Interviewer: The target is an ankyrin repeat-containing protein from Orientia tsutsugamushi.

Its sequence is: MISDKIRREAFGYVQAGNKAALLELTALHSELVDTRSQANNDTLLIRAFKYLREDIVEDLLILGADISAKDKHGMPATMWIYATERTNLLRSTIILHYVYQKNIFL

The starting minibinder is: MTLEEIQEAALERLEEITEYLDENPDSPLDEFDKASQAHSTTLGFFLKNGASDEANKELDRIAERFIKVMIKAGKRFAAKYLAENSSN

Folding the sequences together gives this model.
Amino acid sequence: MISDKIRREAFGYVQAGNKAALLELTALHSELVDTRSQANNDTLLIRAFKYLREDIVEDLLILGADISAKDKHGMPATMWIYATERTNLLRSTIILHYVYQKNIFL
Amino acid sequence: MTLEEIQEAALERLEEITEYLDENPDSPLDEFDKASQAHSTTLGFFLKNGASDEANKELDRIAERFIKVMIKAGKRFAAKYLAENSSN
Repeated sequence: MISDKIRREAFGYVQAGNKAALLELTALHSELVDTRSQANNDTLLIRAFKYLREDIVEDLLILGADISAKDKHGMPATMWIYATERTNLLRSTIILHYVYQKNIFL
Repeated sequence: MTLEEIQEAALERLEEITEYLDENPDSPLDEFDKASQAHSTTLGFFLKNGASDEANKELDRIAERFIKVMIKAGKRFAAKYLAENSSN
């Protein structure tokens, strides 16, 4: 079971863009990849999109983060991508999802 | 159906969805989410199975319009939901 402290640290690292600390923490607590924030029901992936942390987005997808997960408003990570206007990130996100999560051979 | 026929049908469906949402920008979030999934599924299918240069060009053409439609929708929903969670 993940403690509230560890969960809040993970979201803090995402918001700060501290990729190294986030990767260390997820290595110690692999279940963090799917954890949810209390207030908005964000995944780490959704939070990374909201704060435009592109390198963290890529690492989370490689770690198996669920691109289709939705926050408390029903907004999936993909819709947040469009809100940021980072369309080059959208194509990369879809490719990484299919390469690393769906086992697509390119 | 052949791979080419399946890919053609997917492009036709994505174009129909895109045209509908372009003409109906006030559609609910669910319709835009379905469209986003359709785009992702089509791209993933082309990557997995390979597609002709012609089919990939057609996907890019449809995607250009699709992305513009989705940016407007994404901004609308994000603005709505961020306002609900914060004070002015």

Designer: All structures and outcomes here are computed rather than measured, so real binding may differ.

Interviewer: Round one is p.Leu43Phe/p.Lys75Leu. Binder Leu43 rests against target Arg91 and Ile94, while binder Lys75 touches target Ala83 and forms a salt bridge with Glu85. Is the variant worth pursuing?

Designer: No, it is predicted to bind far worse, so the starting design stays the running best. No reliable bound arrangement emerges. Leucine cannot keep the salt bridge, and phenylalanine may be too bulky, but either could be responsible.

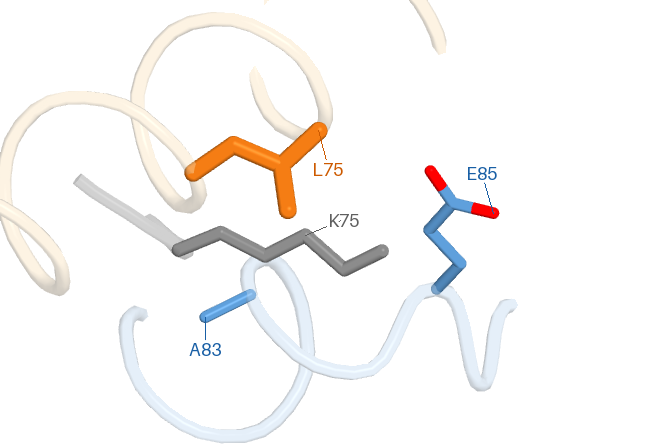
Binder p.Lys75Leu is shown beside target Ala83 and Glu85, with the old side chain gray, the new one orange and target residues blue. These views use one predicted model apiece and draw its polar contacts as dashes; the discussion ignores those that don't recur across predictions.

Interviewer: Next is p.Asp33His/p.Asn85Asp. Binder Asp33 forms a salt bridge with target Lys70, and binder Asn85, in the tail, grazes target Asn40, Lys72 and His73. Should this count as a gain of binding?

Designer: No, predicted binding is about neutral, and neither mutation is kept. His33 leans on target Pro76, while Asp85 makes a salt bridge to target Lys72 and a hydrogen bond to His73. The new charge pair may offset the lost one.

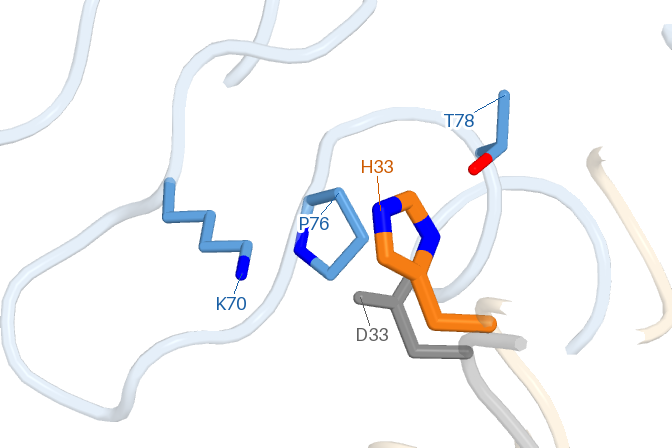
Binder p.Asp33His is shown with target Lys70, Pro76 and Thr78.

Interviewer: In p.Ile71Arg/p.Phe77Trp, the old isoleucine contacts target Glu85 and Thr87, and the phenylalanine meets target Met75. True or false: this binds less tightly than the running best.

Designer: True, much less tightly by prediction, so it is dropped. The binder cannot be placed with confidence. Larger side chains on its third helix may prevent a close fit.

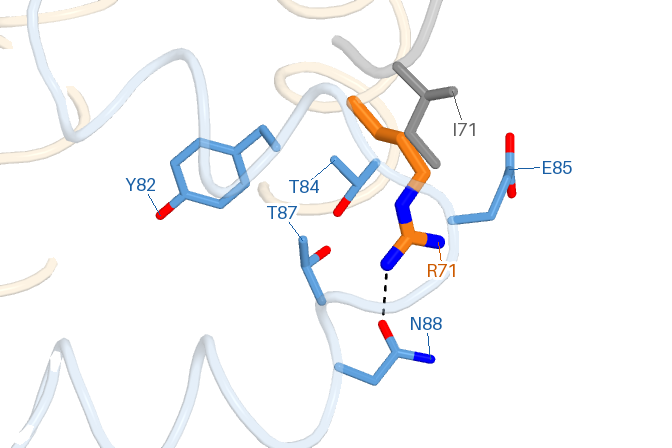
Binder p.Ile71Arg is shown with target Tyr82, Glu85 and Thr87.

Interviewer: Then p.Phe32Tyr/p.Ile71Asn changes that isoleucine again, along with binder Phe32, which lies against target Met79. Could it give a tighter hold?

Designer: No, the modelled hold stays similar, and the starting design remains. Tyr32 still meets target Met79, and Asn71 keeps target Glu85 but not Thr87. Binder Leu47 also loses target Ile95. A conserved ring and a compact polar replacement seem tolerable.

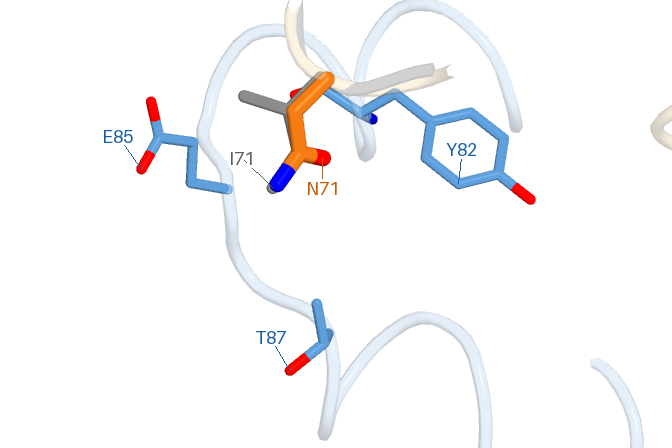
Binder p.Ile71Asn is shown with target Tyr82, Glu85 and Thr87.

Interviewer: Round five is p.Leu47Gln/p.Met70Leu. Binder Leu47 touches target Ile95, and binder Met70 nestles against target Met79 and Tyr82. Is this worth pursuing for binding?

Designer: No, it is expected to bind far worse and is set aside. There is no dependable complex to inspect. Glutamine puts a polar group at a greasy contact, and branched leucine may fit poorly where flexible methionine sits.

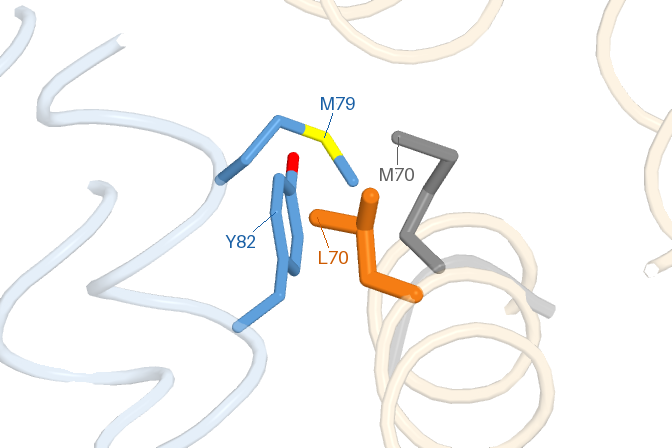
Binder p.Met70Leu is shown with target Met79 and Tyr82.

Interviewer: What about p.Ile67Thr/p.Asn88Asp? Binder Ile67, on the third helix, contacts target Thr87, while the binder's terminal Asn88 has no lasting partner. Is this a gain-of-binding variant?

Designer: Yes, it gains predicted binding and becomes the running best, so both mutations carry forward. Asp88 forms a salt bridge with target Arg47 and hydrogen bonds with target Ser37, Asn40 and the backbone of Ala39 and Asn40, although the target's like-charged Asp42 is close. Thr67 only brushes target Tyr82 and Thr87, and binder Leu47 eases off target Ile95. Anchoring the tail plausibly explains the gain, though neither mutation is tested alone.

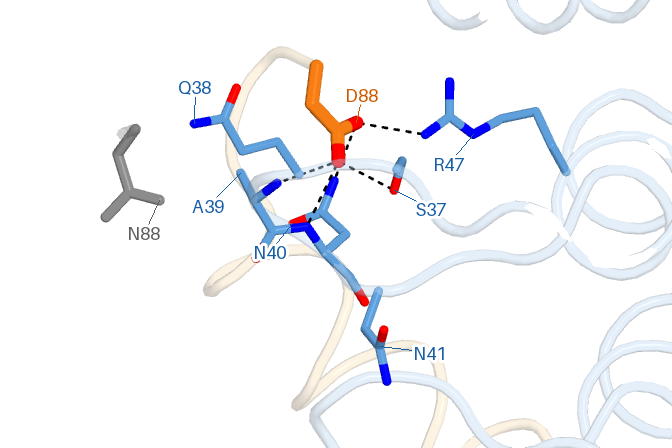
Binder p.Asn88Asp is shown with target Ser37, Ala39, Asn40 and Arg47.

Interviewer: On that background comes p.Leu43Ile/p.Gly74Val. Binder Leu43 now rests on target Ile94, and binder Gly74 skims target Met75, Met79 and Ala83. Could the hold tighten?

Designer: No, the computed hold is far looser, with no trustworthy placement, and the pair is discarded. Glycine may let the helix approach the target where valine would collide, though the altered branching at binder position 43 could also hurt.

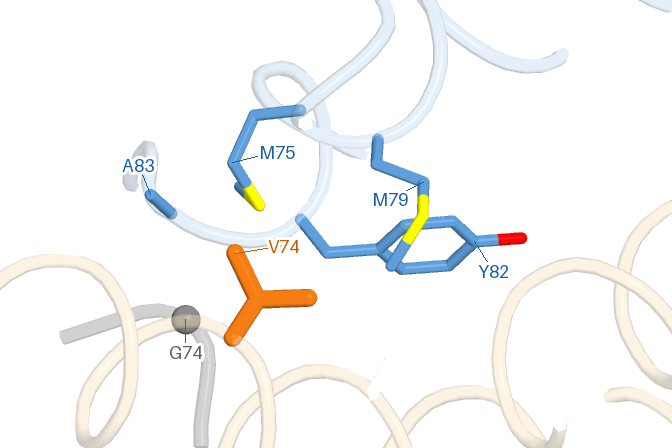
Binder p.Gly74Val is shown with target Met75, Met79, Tyr82 and Ala83.

Interviewer: Round eight is p.Thr67His/p.Ala78Tyr. Binder Thr67 lightly touches target Tyr82 and Thr87, and binder Ala78 sits against target Trp80. Is it worth taking further?

Designer: No, predicted binding is worse. His67 reaches target Leu90, and Tyr78 covers target Trp80 and Ala83. Binder Asp30 gains a salt bridge to target Lys70 and binder Leu47 regains target Ile95, but binder Tyr81 loses target Met75. The larger rings may shift the binder, so added contacts need not mean a better fit.

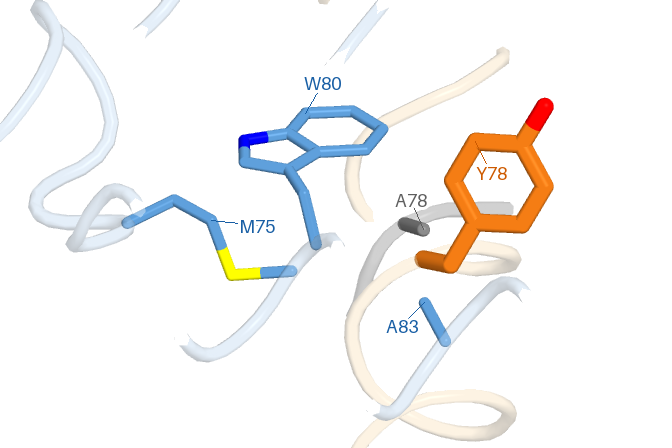
Binder p.Ala78Tyr is shown with target Met75, Trp80 and Ala83.

Interviewer: With p.Leu43Val/p.Asp88His, the binder changes the leucine on target Ile94 and the aspartate tied to target Arg47 and the loop around Asn40. Should we call it a gain of binding?

Designer: No, it loses binding in the prediction and is not kept. Val43 still reaches target Ile94, but His88 finds no stable contact. Losing the negative side chain probably releases the tail.

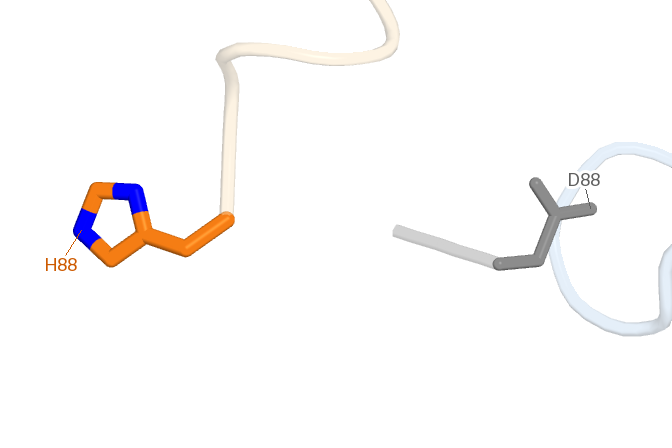
Binder p.Asp88His is shown, with no target residue near enough to draw.

Interviewer: Next, p.Lys75Arg/p.Asp88Glu preserves both charges. The old lysine pairs with target Glu85, and the aspartate with target Arg47. True or false: it binds less tightly than the running best.

Designer: True, and the predicted loss is large, so the running best stands. No convincing complex is found. Charge alone seems insufficient, and length or shape probably matters at one or both positions.

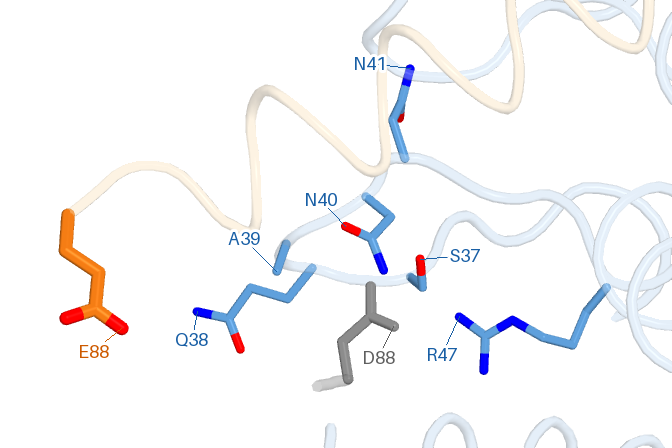
Binder p.Asp88Glu is shown with target Ser37, Ala39, Asn40 and Arg47.

Interviewer: Round eleven is p.Met70Arg/p.Tyr81Ile. Binder Met70 lies against target Met79 and Tyr82, and binder Tyr81 against target His73 and Met75. Could this grip more tightly?

Designer: No, a far looser grip is expected, and both are left behind. The bound position is uncertain, but burying a charge in a hydrophobic patch is usually costly, and isoleucine lacks tyrosine's broad ring.

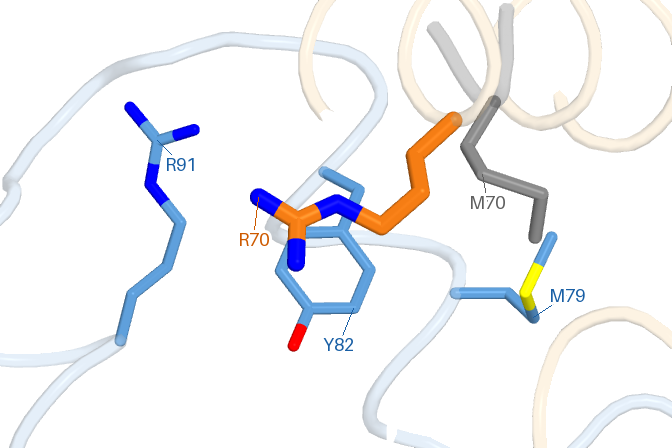
Binder p.Met70Arg is shown with target Met79, Tyr82 and Arg91.

Interviewer: In p.Thr41Phe/p.Lys75Trp, the old threonine just reaches target Tyr98, and the lysine contacts target Ala83 and Glu85. Is that worth pursuing?

Designer: No, it is computed to bind far worse and has no reliable docking arrangement. Tryptophan removes the salt bridge and adds bulk. Leucine, arginine and tryptophan at binder position 75 all accompany large losses, which suggests a need for lysine, although each comes with another mutation.

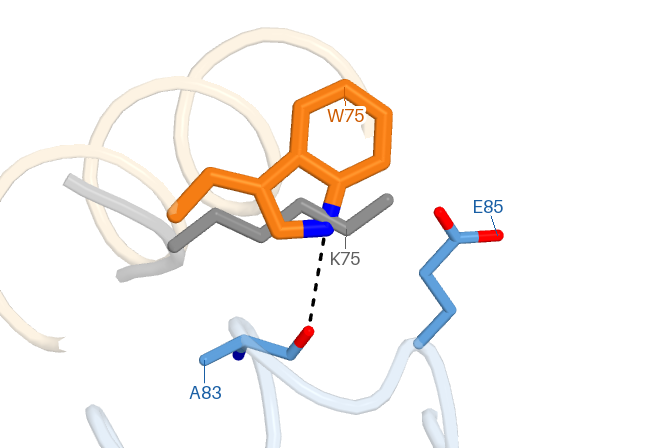
Binder p.Lys75Trp is shown with target Ala83 and Glu85.

Interviewer: Then comes p.Gly44Ser/p.Phe66Trp. Binder Gly44 grazes target Tyr98, and binder Phe66 grazes target Tyr82. Does this qualify as a gain of binding?

Designer: No, modelled binding falls, and neither stays. Neither new side chain engages the target steadily, and binder Leu43 loses target Ile94. Small, polar serine may offer the nearby ring little, or tryptophan may disturb how the helices sit.

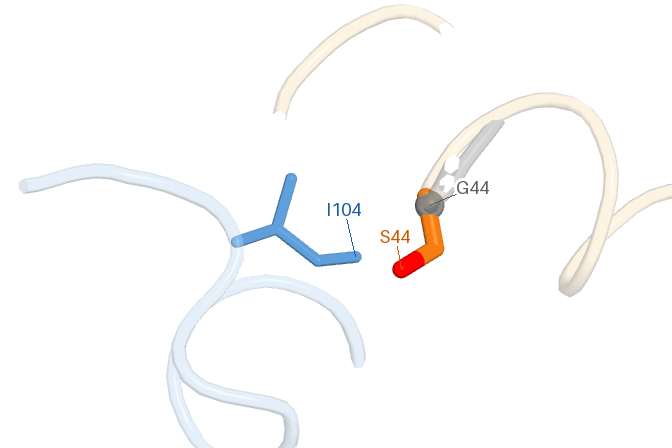
Binder p.Gly44Ser is shown with target Ile104.

Interviewer: Round fourteen is p.Leu47Gln/p.Asp88Thr. Binder Leu47 now scarcely meets target Ile95, while binder Asp88 holds target Arg47 and the Asn40 loop. True or false: this binds less tightly.

Designer: True, predicted binding is weaker, so the running best is unchanged. Gln47 does settle against target Ile95, but Thr88 has no steady partner, again suggesting a released tail. Since the same glutamine allows a bound arrangement here, suspicion for round five shifts toward p.Met70Leu, though the backgrounds differ.

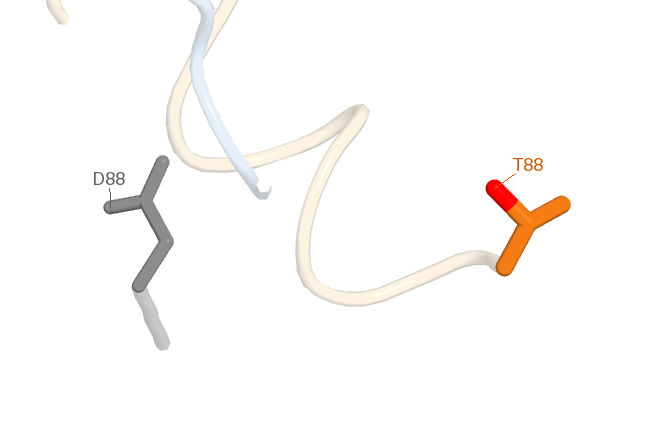
Binder p.Asp88Thr is shown, with no target residue near enough to draw.

Interviewer: And p.Lys75Arg/p.Asp88Ala? It changes the binder's salt-bridge partners for target Glu85 and Arg47. Could it hold more tightly?

Designer: No, the expected hold is far looser, with no credible placement, and it is dropped. Alanine cannot make aspartate's side-chain bonds. Both variants carrying Arg75 fare worse than those with His88 or Thr88, hinting that arginine adds its own penalty.

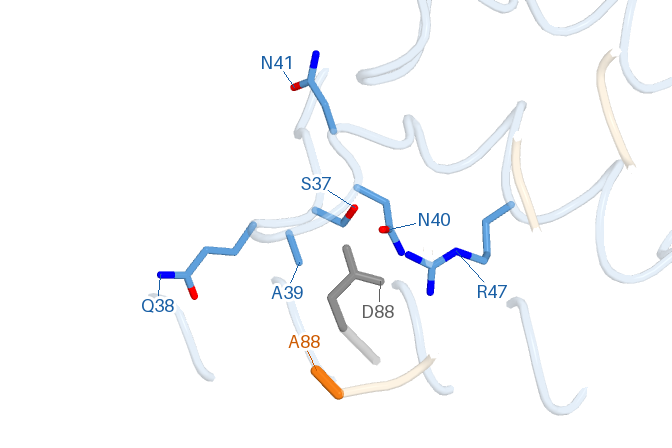
Binder p.Asp88Ala is shown with target Ser37, Ala39, Asn40 and Arg47.

Interviewer: On the binder's second helix we have p.Ser36Arg/p.Ser40Thr. Ser36 brushes target Thr78 and Tyr82, and Ser40 sits against target Ile94. Is this one worth pursuing?

Designer: No, it is predicted to bind worse. Arg36 touches and hydrogen bonds to target Thr78. Thr40 trades target Ile94 for contact with Tyr98, including a backbone hydrogen bond. These contacts do not readily explain the loss.

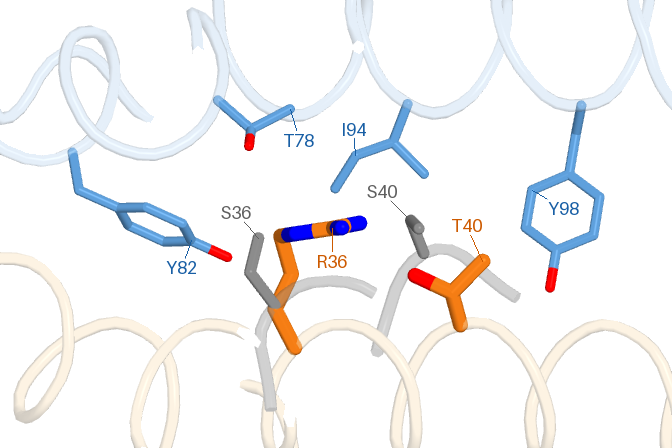
Binder p.Ser36Arg/p.Ser40Thr is shown with target Thr78, Tyr82, Ile94 and Tyr98.

Interviewer: Round seventeen is p.Gly44Val/p.Asn85Gln. Binder Gly44 hardly reaches target Tyr98, while binder Asn85 now touches target Asn40 and hydrogen bonds to His73. Should this be considered a gain of binding?

Designer: Yes, the predicted gain is large, and both mutations join the running best. Val44 presses against target Tyr98, and binder Leu47 returns to target Ile95. Gln85 keeps target Asn40 but gives up the hydrogen bond. Valine probably fills a hydrophobic gap that glycine and serine leave open, though its share cannot be separated from glutamine's.

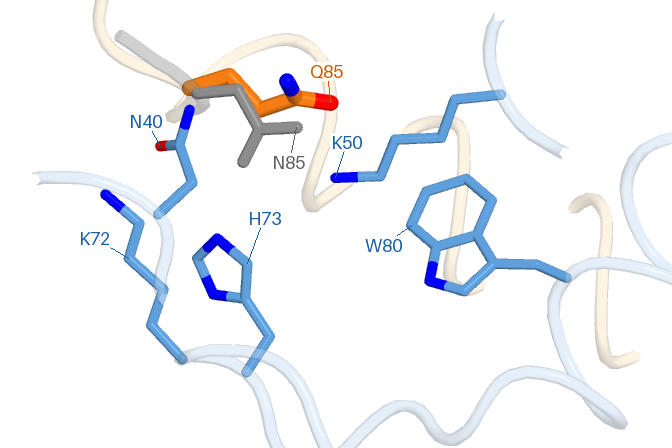
Binder p.Asn85Gln is shown with target Asn40, Lys50, Lys72, His73 and Trp80.

Interviewer: From there comes p.Gly74Leu/p.Glu84Gln. Binder Gly74 skims target Met75, Met79 and Ala83. Binder Glu84 touches target His73 and has a backbone hydrogen bond with Lys72. True or false: it binds less tightly than the running best.

Designer: True, far less tightly by prediction, and it is set aside without a dependable complex. Glutamine could in principle keep a backbone bond, so crowding by leucine seems likelier, as suspected for valine at the same position.

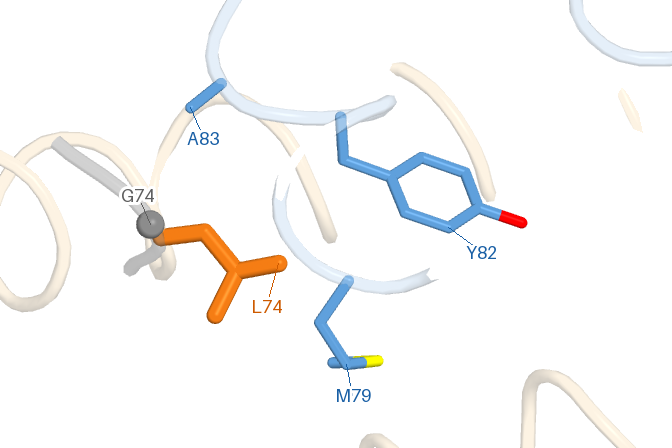
Binder p.Gly74Leu is shown with target Met79, Tyr82 and Ala83.

Interviewer: In p.Leu82Asp/p.Glu84Asp, the old leucine rests on target Trp80, and the glutamate meets target Lys72 and His73. Could that tighten the hold?

Designer: No, the modelled hold is looser, and neither is kept. Asp84 preserves glutamate's contacts, but Asp82 only grazes target Trp80, and binder Asp33 slips off target Pro76. A short, charged side chain is probably a poor partner for tryptophan's ring.

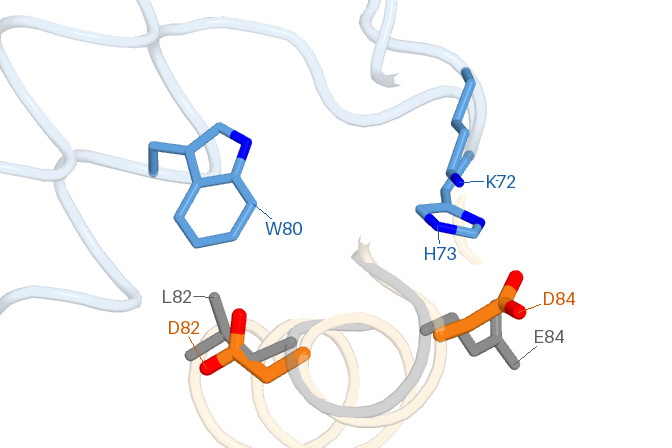
Binder p.Leu82Asp/p.Glu84Asp is shown with target Lys72, His73 and Trp80.

Interviewer: Which design comes out best overall?

Designer: The one from round seventeen, carrying p.Gly44Val/p.Ile67Thr/p.Asn85Gln/p.Asn88Asp. It is predicted to bind far better than the start, and its interface is modelled with confidence.

Its sequence is: MTLEEIQEAALERLEEITEYLDENPDSPLDEFDKASQAHSTTLVFFLKNGASDEANKELDRIAERFTKVMIKAGKRFAAKYLAEQSSD

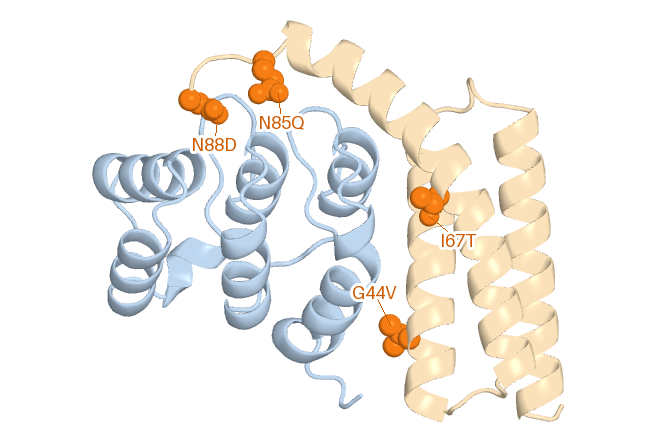
The whole final complex is shown with the target pale blue, the binder pale orange and side chains that differ from the start as orange spheres.

Interviewer: So what does this target want from a binder?

Designer: The predictions favor closely fitted, largely hydrophobic helices with polar anchors, though paired mutations make each preference an inference. On the binder's second helix, Leu29 and an aromatic residue at 32 cover target Met79, while binder Leu43, Val44 and Leu47 supply aliphatic side chains for target Ile94, Tyr98 and Ile95. On the third, flexible Met70 suits target Met79 and Tyr82, the binder's Phe77 and Tyr81 rings meet target Met75, and binder Ala78 and Leu82 give target Trp80 a nonpolar surface.

For anchors, they favor lysine at binder position 75, facing target Glu85, and aspartate at binder position 88, facing target Arg47 and the Asn40 loop. Binder positions 67, 71 and 85 accept some polar replacements. The predictions argue against adding bulk at binder Gly74, putting charge at binder positions 70 or 82, and assuming that a side chain of the same charge can stand in for an anchor.